Q: The target is a bacterial anti-sigma factor antagonist: MLTVKSRQHGTATVIEPSGRIDSTTAKEFEQLIAPPLVAGSHRLVVDLSGLEYISSAGLRVFLTAAKQCKSAGGALTLCSASDGVREVFEISGFSSLFGLHDSVEAAVKVFGEATA

The starting antibody Fv, numbered sequentially along each chain, is: VH: EVQLQESGPSLVKPSQTLSLTCSVTGDSVTNHAWSWIRKFPGNKLEYMGYIGSSGSTYYHPSLKSRISITRDTSKNQYYLQLNSVTTEDTATYYCARIEDPYWGQGTSVTVSS VL: DIVLTQSPATLSVTPGDSVSLSCRASQSVYFLLHWYQQKSHESPRLLIKYTTELESGIPSRFSGSGSGTDFTLSINSVETEDFGMYFCQQTASKLLTFGGGTKLEIK

The predicted pose of the binder on its target:
């Protein structure tokens, strides 16, 4: 199944999906990340450490969210992917497109956030 | 700027092993997925396989028994090894980064007695 | 294997013509379909990524459309430098595949 939590880290919102993102859960994932975007949180970090699996079917949700953030002057970046999840982002080109960082701390530096 | 350069023999005899090197500058071979692609006479492109940033590999099923893709991170190079070649392996071989792609110039390899 | 079938195999046109090249996938590749151009003695050059996104430096006469299994590359007012091979490529599976190509040649 899929769950998504979010928390604030300075001016950035950290999105924490857990479980699987595939053709059967992609719409649910889109709905679960919508509240921060509607509320105007456009500096997003997606912490992938709880994500067990992602398929190509789910990738459009990331692209759409990233475009929303960019148009509002922010960005979406990624961190903490397992090797298998990282591979999906690599072959699709999303690791270059968003940045794929080793940790939340490294990812928030895109926005100039202190990690101390 | 990212640049890729293939190197290796232009002629290999049947049953031998084809070994090619891709030298990468402007990026690290540990940062992306790096691939080998070949173009046959007749302009057909075949994706042979890749080595991901973690070092994990994936190979075309038809080549799986005789292909190896490896890397040397200290030299910033990755390699193709294709065992037991036949004349059907005659092609132009390219190395390429999968995402935000950069391609080498290609190297022509002929398999002939 | 995701098979990409390109048509026509050869397209003969006069500079100034507008053309469409077809790519059909054996199963859904969603939006993960890309277009390359390859001229004689050159490496493939990315034109369109993610179905519709024009790569930086590519003229606006190129455009892409489609989704799922049916995709089109359009060239509005072909110029002499556009002749060559065109390939579609999918990145929806670990086994990346290319279409068989369409040769665009001068009539």

A: All structures and binding effects here are computed predictions, so experiments might show something different.

Q: What does changing light-chain Leu95 to Asn do?

A: It is predicted to be neutral, so the baseline stays. Neither side chain makes lasting contact with the target from this CDR-L3 position.

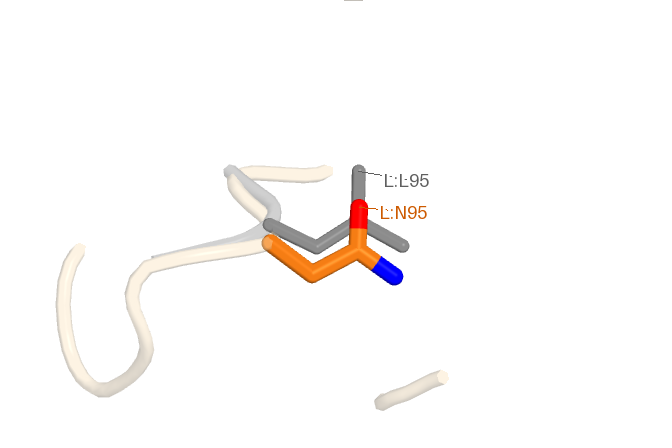
Light-chain Leu95 to Asn, with the old side chain gray and the new orange; target residues, otherwise blue, are too distant to appear. The close-ups each come from a single predicted structure, whose polar contacts are dashed; the description keeps to bonds found in a majority of the models.

Q: And heavy-chain Asp100 to Glu?

A: This is predicted to be harmless, but is not kept. The longer acid rests against target Ser96, which Asp only grazes, without evident benefit.

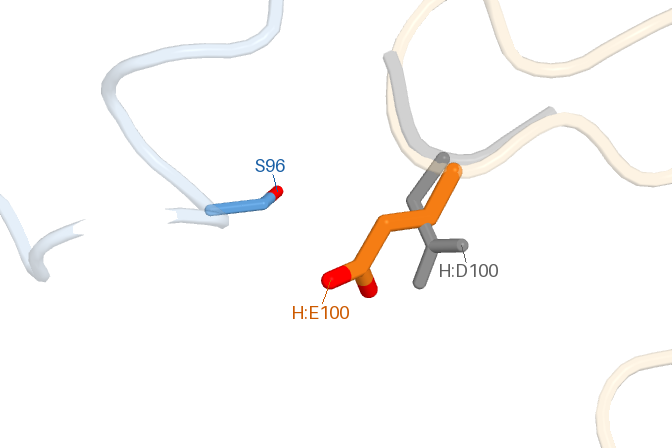
Heavy-chain Asp100 to Glu, beside target Ser96.

Q: What about heavy-chain Glu99 to Lys?

A: That is expected to hurt, so Glu stays. From CDR-H3, Glu lies against target Glu90, Gly93 and Ser96 and hydrogen-bonds to Ser95 and Ser96. Lys merely touches Ser96, and heavy-chain His32 also loses its bond to that serine. A positive amine probably suits this site poorly because it cannot accept hydrogen bonds.

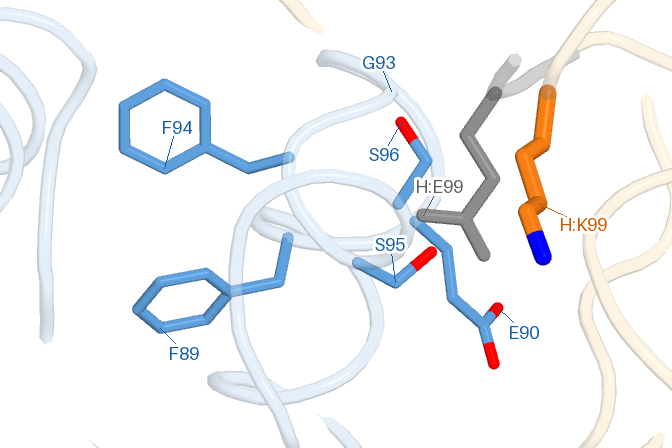
Heavy-chain Glu99 to Lys, near target Glu90, Ser95 and Ser96.

Q: Heavy-chain Ile98 to Val, with light-chain Lys94 to Leu?

A: The pair is predicted to be very damaging and is dropped. In the baseline, Ile98 meets target Ile91 and Lys94 forms a salt bridge with target Glu87. The changes trim a hydrophobic side chain and remove a charge, but the complex cannot be modelled reliably, leaving the cause uncertain.

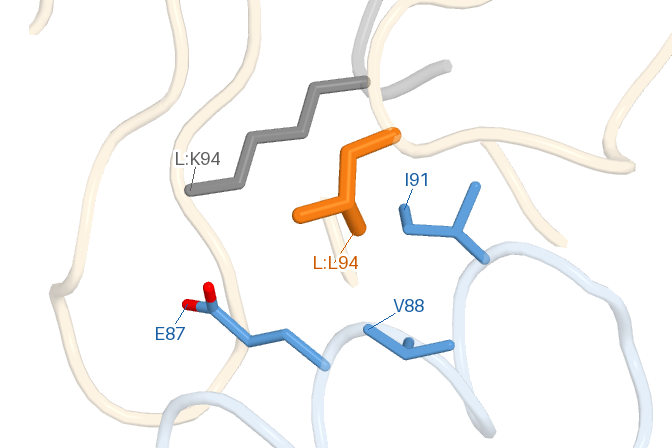
Light-chain Lys94 to Leu, with target Glu87, Val88 and Ile91.

Q: Light-chain Tyr30 to Val, together with Thr91 to Ser?

A: These are predicted to boost binding, and both enter the baseline. In CDR-L1, Tyr covers target Ser56 and Ala57, whereas Val touches only Ser56. In CDR-L3, Ser grazes target Ile91 and Ser92 as Thr does, but no longer Ser56. Smaller side chains may fit more comfortably, though neither change can be credited alone.

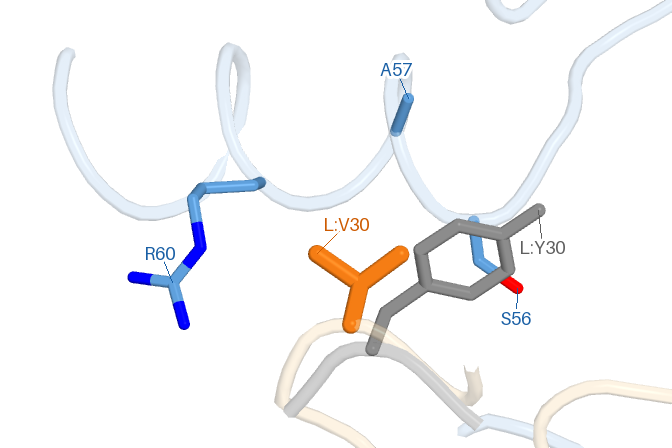
Light-chain Tyr30 to Val, near target Ser56, Ala57 and Arg60.

Q: How about heavy-chain Ser53 to His and Ser54 to Arg?

A: They are predicted to diminish binding sharply, so both serines stay. His contacts target Arg86 and Glu90, and Arg turns a faint contact with target Asp83 into a salt bridge. However, the hydrogen bond from Ser53's backbone to Glu90 disappears, and heavy-chain His32 and Glu99 lose bonds to target Ser96. Those losses may outweigh the gains.

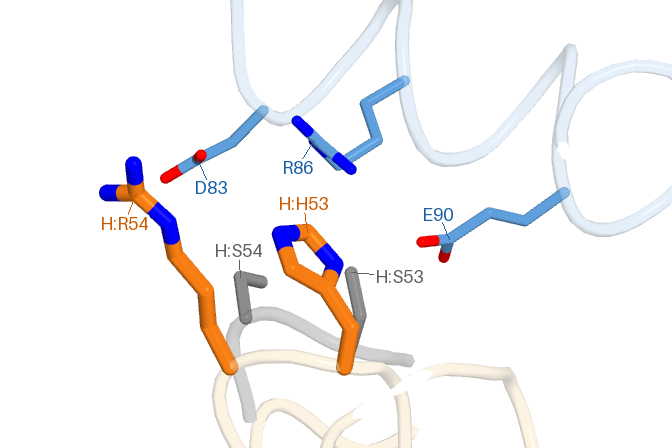
Heavy-chain Ser53 to His and Ser54 to Arg, with target Asp83, Arg86 and Glu90.

Q: Heavy-chain Glu99 to Met, plus light-chain Phe31 to Glu?

A: This design is predicted to be tolerated, leaving the baseline unchanged. Met touches target Gly93 but gives up the serine hydrogen bonds. Phe31 nestles among target Leu59, Arg60, Leu63 and Phe94, while its replacement reaches only Arg60. Light-chain Leu32 picks up Leu59 and Phe94, perhaps compensating.

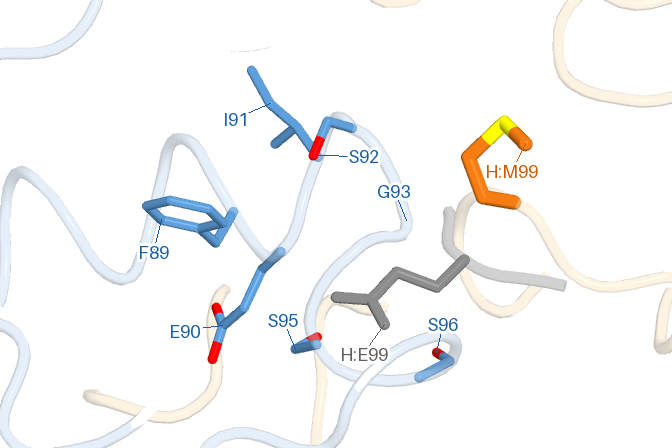
Heavy-chain Glu99 to Met, near target Gly93, Ser95 and Ser96.

Q: What happens with heavy-chain Tyr50 to Trp?

A: It is predicted to be harmful and is discarded. Both rings contact target Glu87 and Ile91, but only Tyr hydrogen-bonds to Glu87. Heavy-chain Ser56 gains a bond to that acid while light-chain Lys94 loses its packing there, so the larger ring may unsettle its neighbours.

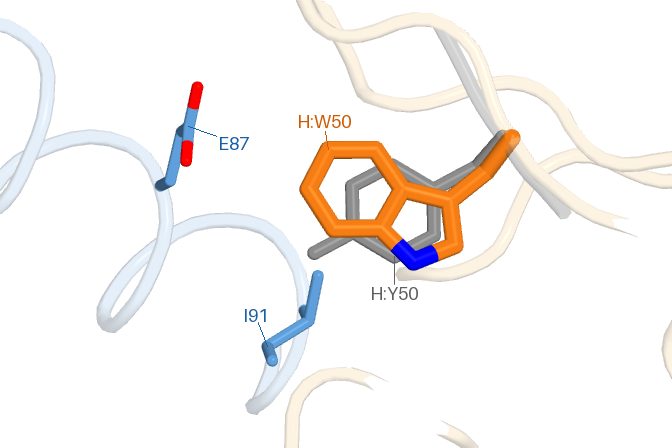
Heavy-chain Tyr50 to Trp, beside target Glu87 and Ile91.

Q: And light-chain Val30 to Leu?

A: That is expected to hurt badly, so Val stays. Leu keeps target Ser56 and adds Ala57, as the original Tyr does. The contacts alone do not explain so large a drop, though the position seems to prefer a compact residue.

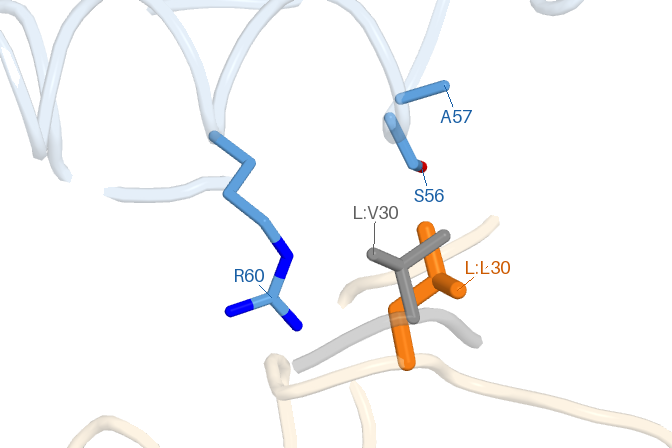
Light-chain Val30 to Leu, with target Ser56, Ala57 and Arg60.

Q: Heavy-chain Ser53 to Arg, alongside Ile98 to Thr?

A: Together they are predicted to be strongly deleterious, and neither is kept. Ser hydrogen-bonds to target Glu90, and Ile gives target Ile91 a hydrophobic partner. Added bulk at one site or polarity at the other could be responsible, but there is no trustworthy structure to consult.

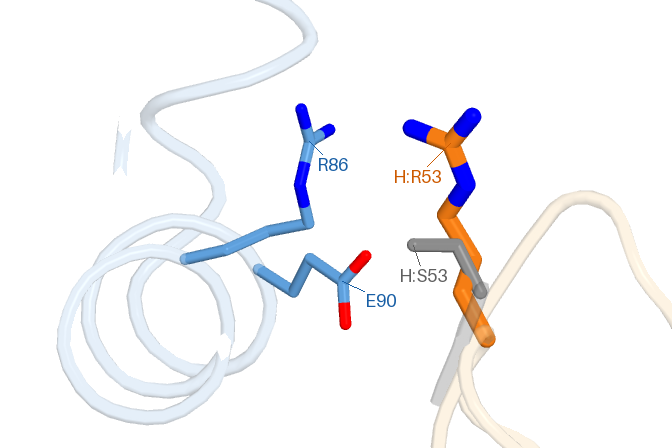
Heavy-chain Ser53 to Arg, near target Arg86 and Glu90.

Q: What does light-chain Ser91 to Tyr do?

A: It is predicted to diminish binding greatly, so Ser remains. Ser only brushes target Ile91 and Ser92, whereas Tyr presses against Ser92. There may be too little room for a ring.

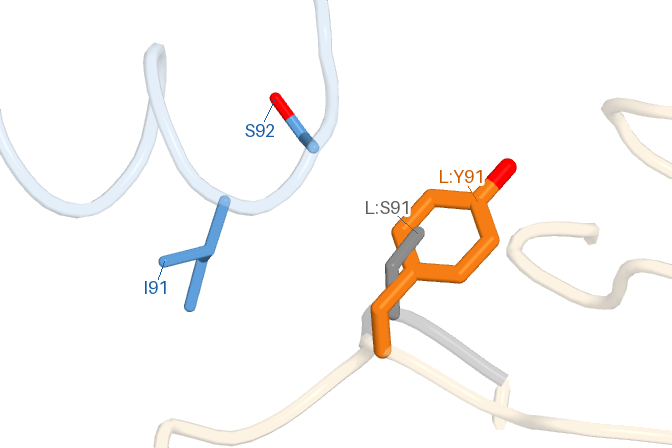
Light-chain Ser91 to Tyr, beside target Ile91 and Ser92.

Q: And heavy-chain Gly52 to Phe?

A: This is predicted to be beneficial and joins the baseline. Gly scarcely reaches target Glu90, while Phe extends from CDR-H2 onto target Glu87 and Ile91. Light-chain Ser91 and Leu96 also close in on Ile91. Burying that hydrophobic helix residue probably outweighs the losses at Glu87, namely heavy-chain Tyr50's contacts and light-chain Lys94's packing.

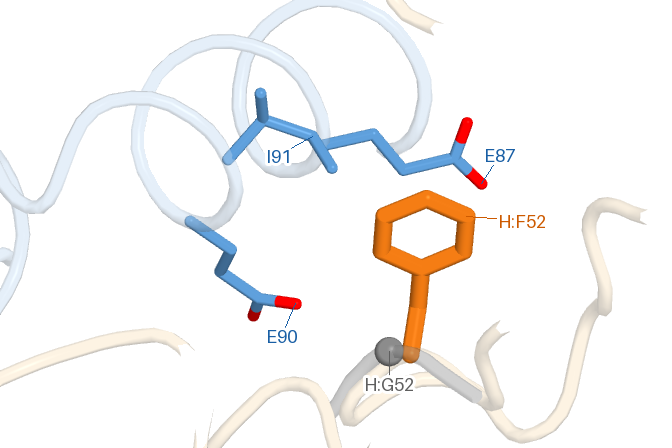
Heavy-chain Gly52 to Phe, with target Glu87, Glu90 and Ile91.

Q: Heavy-chain Glu99 to Asn, with light-chain Lys94 to Phe?

A: The combination is predicted to be neutral and is not adopted. Asn leaves target Ser95 and Ser96 to touch Ser92 and hydrogen-bond to the Ile91 backbone, while heavy-chain His32 takes up the abandoned serines. Phe trades the salt bridge for packing against target Glu87, Val88 and Ile91. The exchanges appear to balance.

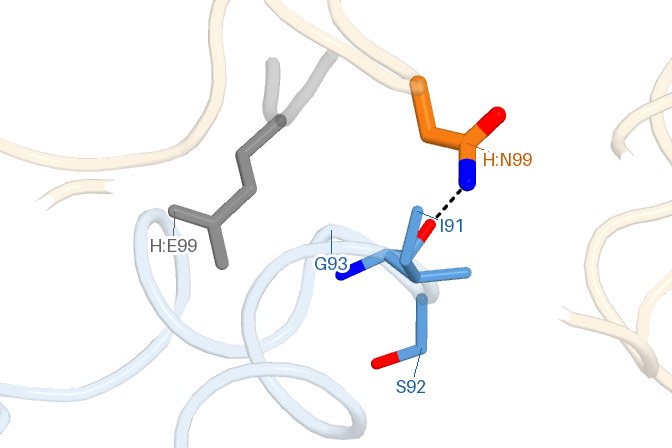
Heavy-chain Glu99 to Asn, near target Ile91, Ser92 and Gly93, with the old binder overlaid on the new pose.

Q: How about heavy-chain Ala33 to Arg and Phe52 to Lys?

A: They are predicted to be damaging, so the baseline holds. Where Ala grazes target Glu90, Arg bonds to the backbone of Glu90 and Ile91 and lies along Ile91. But Lys keeps none of Phe's contacts, heavy-chain Ser53 releases Glu90, and heavy-chain Ile98 leaves Ile91. The new bonds seem a poor exchange.

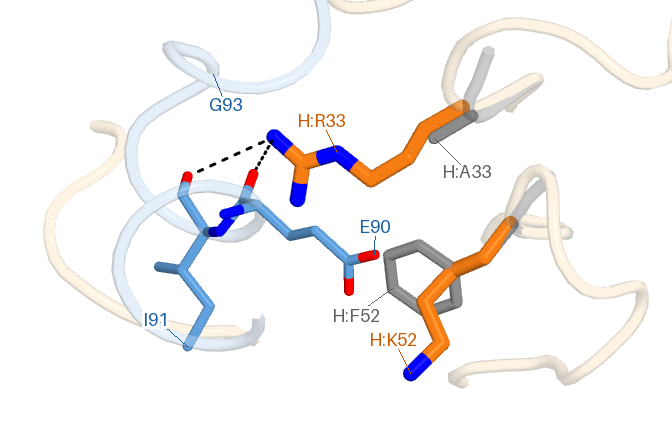
Heavy-chain Ala33 to Arg and Phe52 to Lys, near target Glu90, Ile91 and Gly93, with the old binder overlaid on the new pose.

Q: Heavy-chain Glu99 to Gln, plus light-chain Glu53 to Lys?

A: This is expected to hurt and is set aside. Gln keeps the hydrogen bond to target Ser95 but not those to Ser96. Lys ends CDR-L2's salt bridge to target Lys67, substituting a like charge. Either loss could matter.

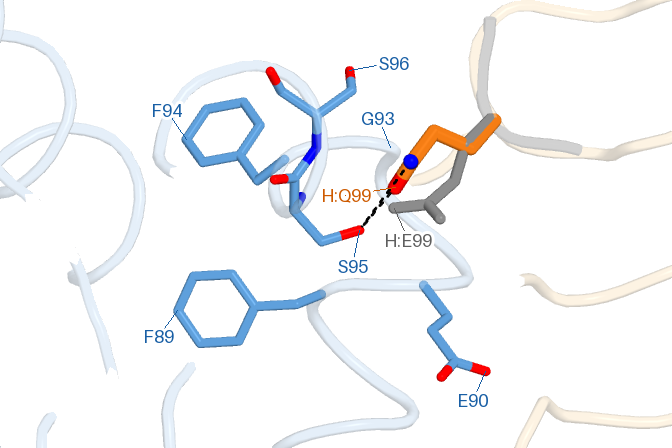
Heavy-chain Glu99 to Gln, with target Gly93, Ser95 and Ser96.

Q: What if heavy-chain Glu99 to Gln comes with heavy-chain Ser54 to Leu?

A: That is also predicted to be harmful and is dropped. Leu swaps faint contacts with target Asp83 and Glu87 for packing against Arg86, and light-chain Ser91 loosens from target Ile91. Gln again lacks the bonds to target Ser96, a plausible shared cause, though it is never changed alone.

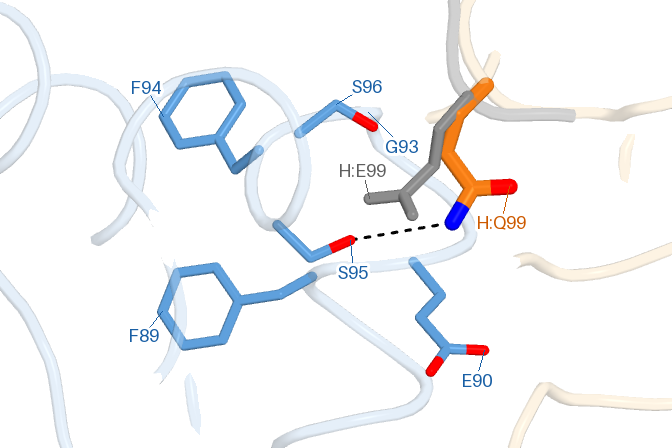
Heavy-chain Glu99 to Gln, near target Glu90, Ser95 and Ser96.

Q: Which design comes out best?

A: The one carrying light-chain Tyr30 to Val and Thr91 to Ser, plus heavy-chain Gly52 to Phe. It is predicted to bind far better than the start, with a confidently modelled interface: VH: EVQLQESGPSLVKPSQTLSLTCSVTGDSVTNHAWSWIRKFPGNKLEYMGYIFSSGSTYYHPSLKSRISITRDTSKNQYYLQLNSVTTEDTATYYCARIEDPYWGQGTSVTVSS VL: DIVLTQSPATLSVTPGDSVSLSCRASQSVVFLLHWYQQKSHESPRLLIKYTTELESGIPSRFSGSGSGTDFTLSINSVETEDFGMYFCQQSASKLLTFGGGTKLEIK

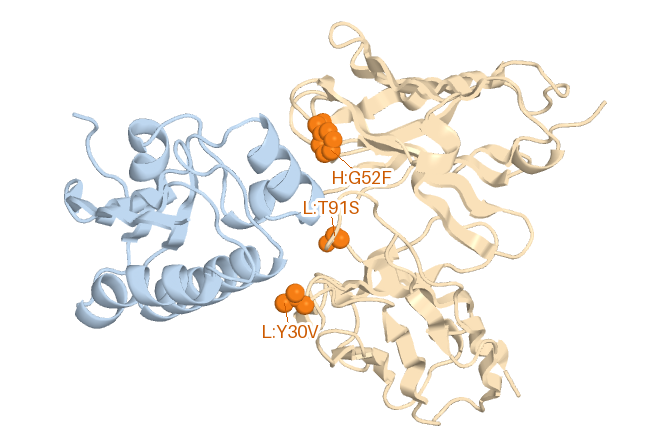
The final complex, with the target pale blue, the binder pale orange and the changed side chains as orange spheres.

Q: So what does this target want from a binder?

A: The predictions favor a hydrophobic enclosure for target Ile91, built from heavy-chain Phe52 and Ile98 and light-chain Leu96. Light-chain Phe31 and Tyr50 add aromatic cover around target Phe94, although Phe31 appears replaceable in one combination.

The favored polar partners are heavy-chain Ser53 for target Glu90, heavy-chain Glu99 for target Ser95 and Ser96, and light-chain Glu53 and Lys94 for target Lys67 and Glu87, respectively. Designs replacing Glu99 or Lys94 at best break even.

The predictions also favor small residues at light-chain positions 30 and 91. They argue against Trp at heavy-chain 50 and Lys at heavy-chain 99 and, less certainly because the changes come in pairs, against enlarging heavy-chain Ser53 and Ser54 or shrinking heavy-chain Ile98.